# A Nanobody on a Ribonuclease P Protein

The starting design was a nanobody set against the ribonuclease P protein component from Cytophagales. Its CDR3 loop lay along an exposed strand of the target, with CDR1 and CDR2 alongside. All structures were predicted, and every verdict on binding was computed from them rather than measured.

Target sequence: MRDCTFSKRERLHSKKLIKELFAKGSSFFLYPFKVIYLNQPNDTTHRLLVSVSKKKLRRAVDRNYIKRRVKEAYRLNKYVLEERGVPKKLIALIYVSQDLMGYREIEPKLKKILHKIPAAKNPTNE

Starting nanobody: QVQLVESGGGSVQAGGSLRLSCAASGTTASKYFMGWFRQAPGKEREGVAALFSKYDTTYYADSVKGRFTVSLDNAKNTVYLQMNSLKPEDTALYYCAATNAGEVDFGEPSSYDYWGQGTQVTVSA

Computed backbone of the complex, before any changes:
């Protein structure tokens, strides 16, 4: 049964962990997102940060519109990480478009991102 | 046709600074991912920095964070790499690269379609 919840533990809130993610994380671009991720193998869950550029979407209502769609798409598609055996990660999704994209456009992009995040285990854990 | 011409390379002592330029033609640089790569002798080409001005997105390799800055001058259609606090291990042939793909692994050469001929940077101890 696919887990479609998005609990408080799955949200990245820690300022320390956010700083570490941005300092040490690996990244790629997949329009409309910049994606940053960092292995957290001892964690019990993946943790997600959704950020929307205030420079690109100046109105809070528009940023919240995007955040809700991204979180919904993540909630419904995060099973991809589990099925692929992806080690637990901190993940940031940074929306950088000026376009106010709907769910229909966001969801396929998010799903592709979840398939692209590396599943490889690295035995040289530093 | 997209053409990229690097300039500004040279020799400098450790701790010094250089600014590389990548003049783009045949396109508007702000609509492309513009990347800087480097290749030292006997090593693979590695990503250094990248910029996508349209989406306010930058990337820096861990080895250069805090020392290098990528920027774009729209009027000159030129991308710059400001390199400060240079180290001997920064010695390499530096390349400008570009792509307009919707999916880019910033530090991966295979993500970029267009390449300059490179400019040499030599940092002596």
């Amino acid at each position: 049964m696919r887990d479609c919840t998005f609990s408080k533990r799955e949200r990245l809130h820690s300022k320390k962990l956010i700083k570490e993610l941005f300092a040490k994380g690996s990244s790629f671009f997949l329009y409309p997102f910049k994606v940053i991720y960092l292995n957290q193998p001892n964690d019990t869950t993946h943790r997600l940060l959704v950020s929307v550029s205030k420079k690109k979407l100046r109105r809070a209502v528009d940023r919240n519109y995007i955040k809700r769609r991204v979180k919904e798409a993540y909630r419904l598609n995060k099973y991809v990480l589990e099925e692929r055996g992806v080690p637990k990660k901190l993940i940031a999704l940074i929306y950088v478009s000026q376009d106010l994209m709907g769910y229909r456009e966001i969801e396929p992009k998010l799903k592709k991102i979840l398939h692209k995040i590396p599943a490889a285990k690295n035995p040289t854990n530093e | 046709q997209v053409q990229l011409v690097e300039s500004g390379g040279g020799s400098v002592q450790a701790g010094g600074s250089l600014r590389l330029s990548c003049a783009a033609s045949g396109t508007t640089a702000s609509k492309y991912f513009m990347g800087w790569f480097r290749q030292a002798p006997g090593k693979e080409r590695e990503g250094v920095a990248a910029l996508f001005s349209k989406y306010d997105t930058t990337y820096y390799a861990d080895s250069v964070k805090g020392r290098f800055t990528v920027s774009l001058d729209n009027a000159k259609n030129t991308v710059y790499l400001q390199m400060n606090s240079l180290k001997p291990e920064d010695t390499a042939l530096y390349y400008c690269a570009a792509t307009n793909a919707g999916e880019v692994d910033f530090g991966e050469p295979s993500s970029y379609d267009y390449w300059g001929q490179g400019t040499q940077v030599t940092v002596s101890a």

Numbering runs sequentially along each chain, without an antibody scheme. The nanobody's CDR3 made backbone hydrogen bonds with target Phe29 and Tyr31, and its acidic side chains reached the target's helical Lys112 and Lys116. Nanobody aromatics surrounded target Phe29, while framework Lys65 bonded to the backbone of target Ala23. Each mutant was made from, and compared with, the incumbent, the best design so far.

## 1. D56F+V104W

In CDR2, Asp56 formed a salt bridge with target Lys56; in CDR3, Val104 bonded backbone to backbone with target Phe29. The calculation strongly disfavored the mutant, which had no reliable pose. Lost charge pairing or an indole crowding the paired backbones could have been responsible.

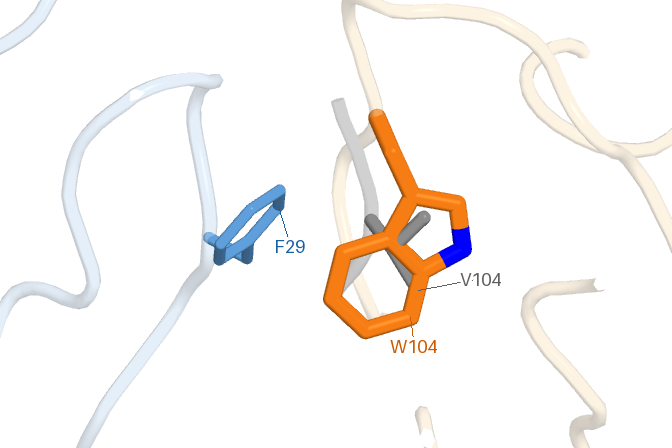
V104W near target Phe29, with the old side chain gray, the new one orange and target residues blue. Throughout, dashed lines are the polar contacts of just the one model drawn; the text counts only contacts that most of the models share.

## 2. Y55F+E103L

Tyr55 of CDR2 rested against target Phe29, Tyr31 and Val96. Glu103 of CDR3 touched target Leu30 and formed salt bridges with Lys112 and Lys116. This pair was heavily disfavored. Both replacements kept their packing, but leucine could not pair with the lysines, making the missing charge a likelier cause than the missing hydroxyl.

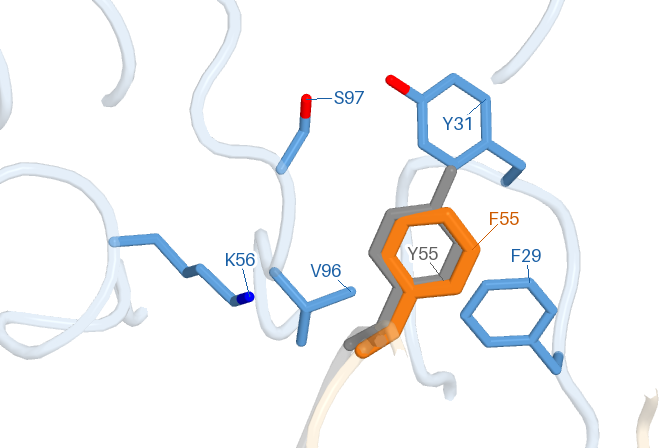
Y55F among target Phe29, Tyr31 and Val96.

## 3. Y59P+F106H

Tyr59 of CDR2 only grazed target Ser27, whereas Phe106 of CDR3 lay across target Ser27, Phe28 and Phe29. The mutant was strongly disfavored, and its placement was uncertain. Proline may have distorted the nanobody's backbone, or histidine may have fitted the strand poorly.

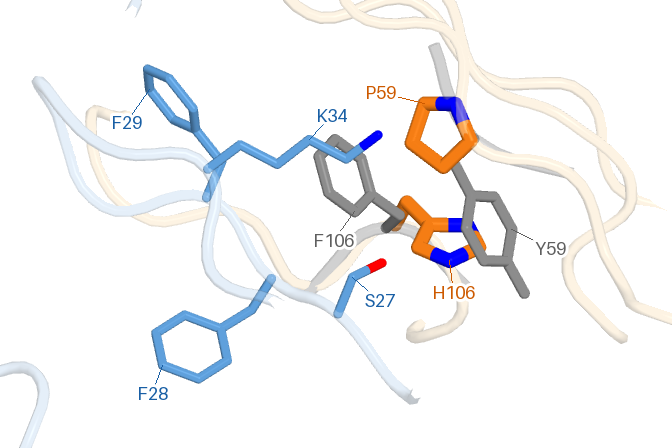
Y59P and F106H, overlaid on the incumbent's pose, near target Ser27, Phe28 and Phe29.

## 4. Y55Q+F106Y

These changes replaced the rings on either side of target Phe29: Tyr55, which also touched target Tyr31 and Val96, and Phe106. The calculation disfavored them by a wide margin and settled on no dependable pose. Glutamine plausibly lacked the broad face needed at 55, although the added hydroxyl at 106 could have contributed.

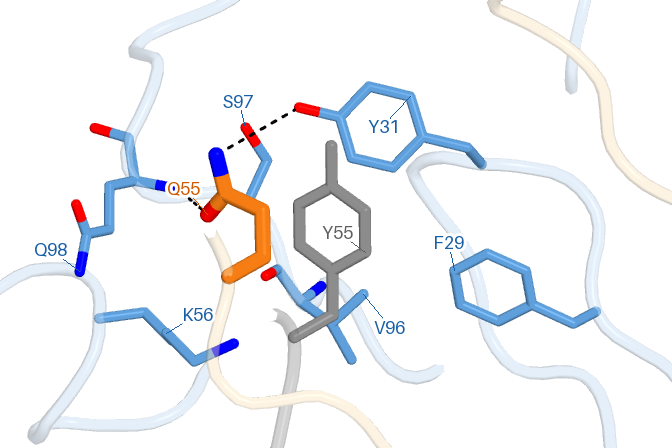
Y55Q near target Phe29, Tyr31 and Val96.

## 5. Y59T+V104W

Tyr59 brushed target Ser27, and Val104 shared a backbone bond with target Phe29. Their replacement was sharply disfavored, leaving no trustworthy pose. Tryptophan at 104 had now appeared in two such mutants, suggesting limited room there, though it was never tested alone.

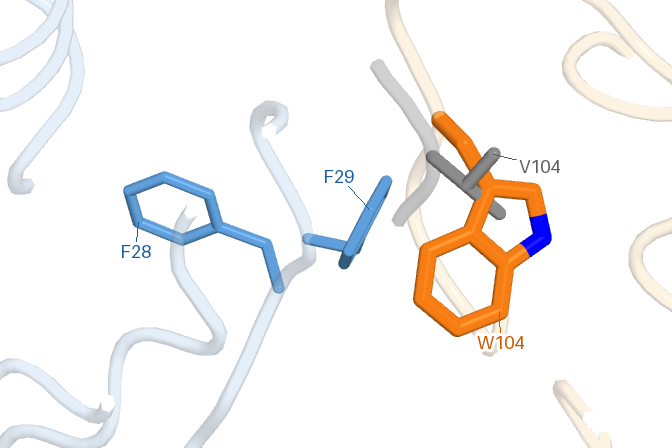
V104W, overlaid on the incumbent's pose, beside target Phe28 and Phe29.

## 6. D105E+F106I

In CDR3, Asp105 paired with target Lys116, and Phe106 covered target Ser27 through Phe29. The calculation strongly disfavored this combination. Glu105 retained the salt bridge, while Ile106 touched Phe28 and Phe29 but no longer Ser27. That lost reach may have mattered, as may the longer acid.

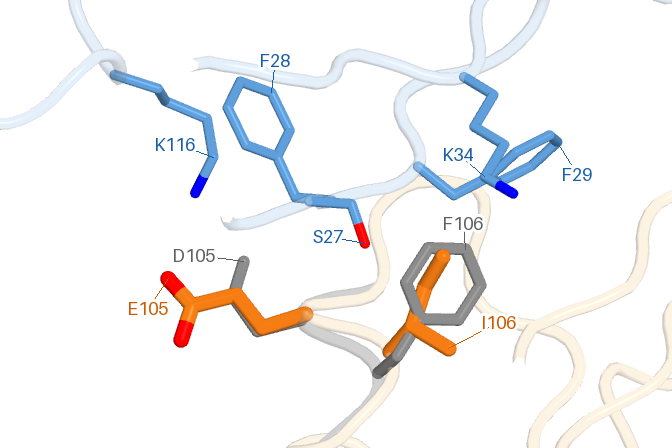
D105E and F106I near target Ser27, Phe28, Phe29 and Lys116.

## 7. F33I+D105E

Phe33 of CDR1 leaned on target Phe29, and Asp105 paired with target Lys116. The mutant was plainly disfavored. Ile33 scarcely reached Phe29, and this time Glu105 lost its salt bridge and merely skimmed target Phe28. Either loss could explain the result; glutamate seemed an unreliable substitute for aspartate.

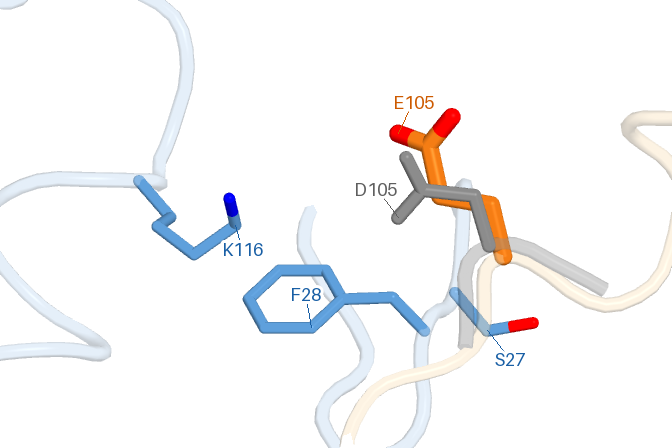
D105E near target Phe28 and Lys116.

## 8. T58V+E103P

Thr58 of CDR2 made a backbone hydrogen bond to target Lys34, while Glu103 engaged target Leu30, Lys112 and Lys116. Strongly disfavored by the calculation, the mutant lacked a credible pose. Proline removed the charge and constrained the backbone between nanobody Gly102 and Val104, probably harming their pairing with the target. Valine's share was unknown.

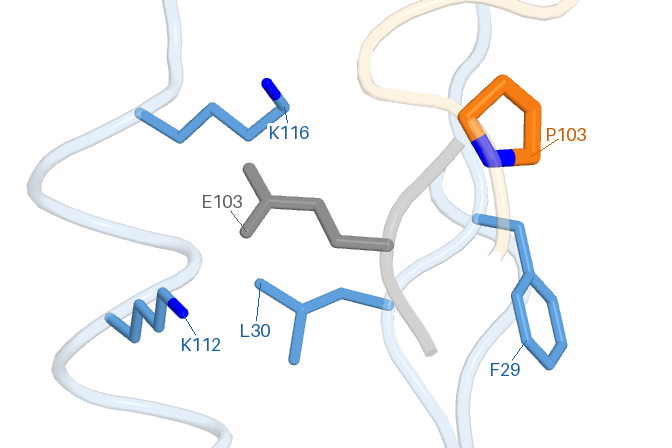
E103P, overlaid on the incumbent's pose, near target Leu30, Lys112 and Lys116.

## 9. Y55R+T57Y

Tyr55 sat against target Phe29, Tyr31 and Val96, and its CDR2 neighbor Thr57 touched target Lys34. The calculation heavily disfavored the changes and could not place the nanobody with confidence. Arginine brought positive charge toward a lysine-rich surface, and tyrosine added bulk at 57; either might have disrupted the fit.

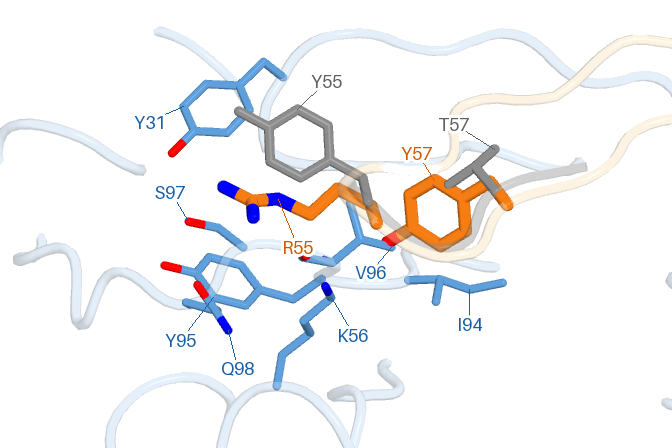
Y55R and T57Y, overlaid on the incumbent's pose, near target Tyr31, Lys56 and Val96.

## 10. F33W+F106Q

Phe33 and Phe106 both contacted target Phe29, with Phe106 extending over target Ser27 and Phe28. This mutant was clearly favored by the calculation and became the incumbent.

Trp33 stayed against Phe29. Gln106 gave up that ring, kept Phe28 and hydrogen-bonded to Ser27, while nanobody Thr57 exchanged packing on target Lys34 for a hydrogen bond. The larger indole may have covered Phe29 better, freeing a flexible amide to satisfy the serine, but the contributions could not be separated.

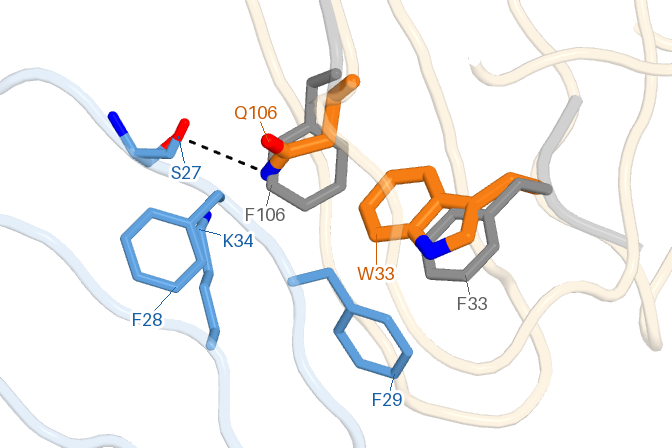
F33W and F106Q near target Ser27, Phe28 and Phe29.

## 11. F52I+T58Q

Phe52 of CDR2 packed against target Phe29, and Thr58 made its backbone bond to target Lys34. The calculation was essentially indifferent, so the incumbent stayed. Ile52 had no persistent target contact, while Gln58 preserved the bond. The ring at 52 appeared dispensable, unless glutamine offset its loss.

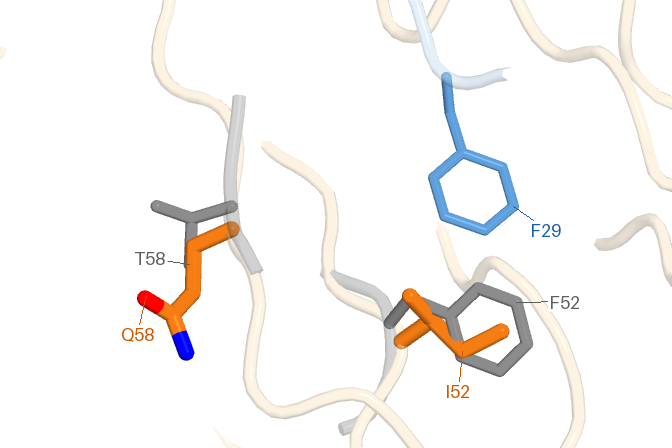
F52I and T58Q, with target Phe29.

## 12. G102N+Q106V

Gly102 of CDR3 bonded backbone to backbone with target Tyr31; Gln106 bonded to target Ser27 and touched Phe28. These changes were strongly disfavored. Asn102 kept the backbone bond and added packing against Tyr31, but Val106 lost glutamine's contacts and only brushed target Phe29. Valine was probably too short and nonpolar, although replacing glycine could also have strained the loop.

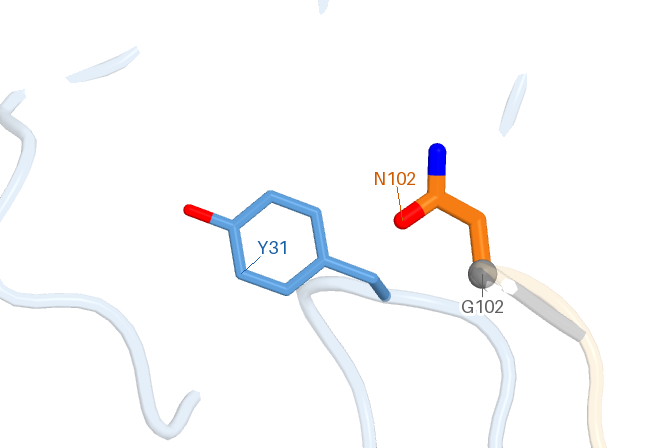
G102N beside target Tyr31.

## 13. F52N+Y55S

Phe52 and Tyr55 both touched target Phe29, and Tyr55 also met target Tyr31 and Val96. The calculation disfavored the mutant by a large margin, yielding no convincing pose. Small polar side chains presumably left this hydrophobic patch uncovered.

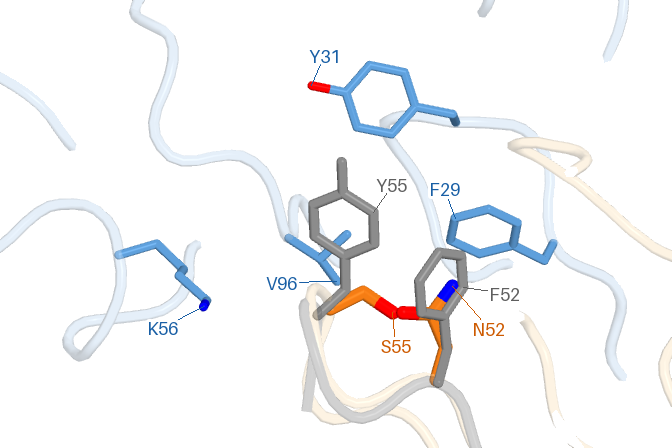
F52N and Y55S, overlaid on the incumbent's pose, near target Phe29, Tyr31 and Val96.

## 14. Y55S+D56N

Tyr55 covered the same patch, and Asp56, in this incumbent's model, paired with target Lys55. The mutant was strongly disfavored, with no secure placement. Removing a ring and a negative charge together likely deprived CDR2 of both packing and electrostatic support.

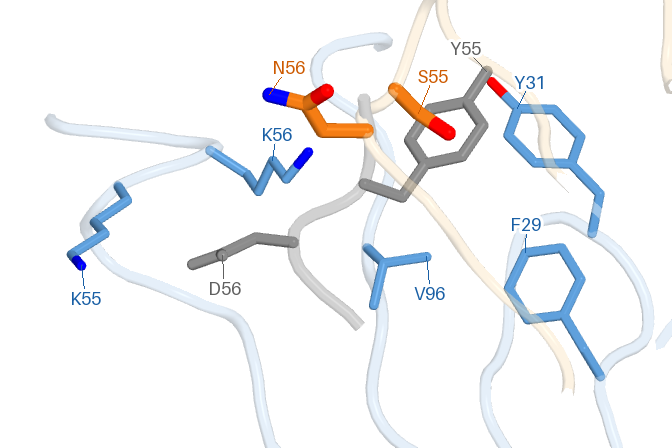
Y55S and D56N near target Tyr31, Lys55, Lys56 and Val96.

## 15. F52L+T58D

Phe52 lay against target Phe29, and Thr58 held the backbone bond to target Lys34. The calculation clearly favored this pair, making it the new incumbent.

Leu52 kept contact with Phe29, as isoleucine had not, and Asp58 kept the backbone bond. Nanobody Tyr55 lost its packing on Phe29, and Thr57 its bond to Lys34, so the contacts did not explain the gain. Aspartate may have complemented the basic surface, though no new salt bridge appeared.

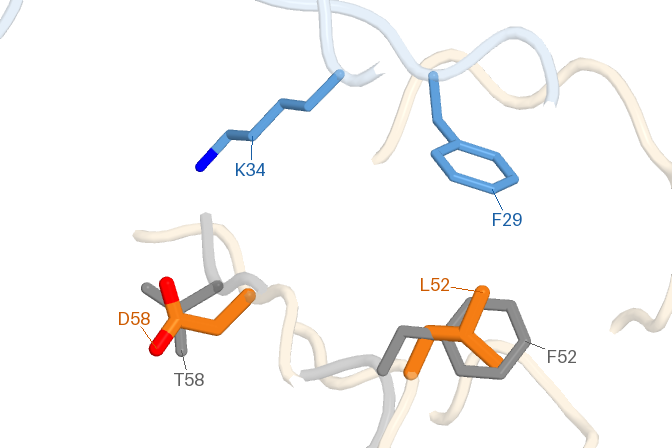
F52L and T58D near target Phe29 and Lys34.

## What the target wanted

The best design carried F33W+F52L+T58D+F106Q. It had a confidently predicted interface and was strongly favored over the start.

Final nanobody: QVQLVESGGGSVQAGGSLRLSCAASGTTASKYWMGWFRQAPGKEREGVAALLSKYDTDYYADSVKGRFTVSLDNAKNTVYLQMNSLKPEDTALYYCAATNAGEVDQGEPSSYDYWGQGTQVTVSA

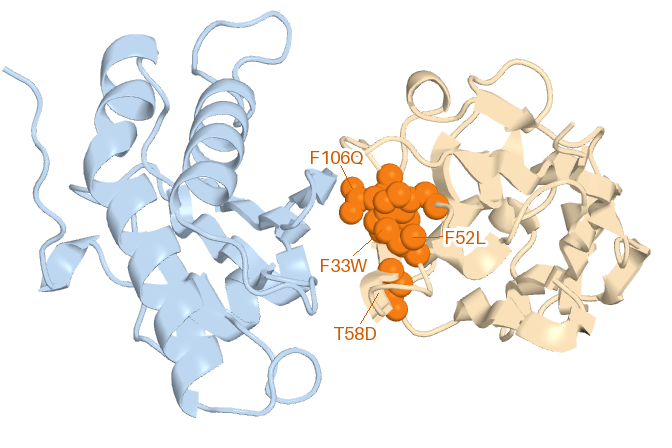
The final complex, with the target pale blue, the nanobody pale orange and changed side chains as orange spheres.

The predictions favored a nanobody that kept Gly102 and Val104 paired with the backbone of target Tyr31 and Phe29. Around Phe29 they favored hydrophobic cover from Trp33 and Leu52, with Tyr55 against target Tyr31, Val96 and Ser97, and the Gln106 amide reaching target Ser27. Acids suited the target's lysines: Asp56 met Lys56, Glu103 met Lys112 and Lys116, and Asp105 met Lys116. Position 58 kept its backbone bond to target Lys34 as threonine, glutamine or aspartate.

The changes to avoid, as far as paired changes could show, were removing the acid at 56 or 103, lengthening it at 105, losing the ring at 55, putting tryptophan at 104 or proline at 59 or 103, and placing β-branched hydrophobic residues at 33 or 106.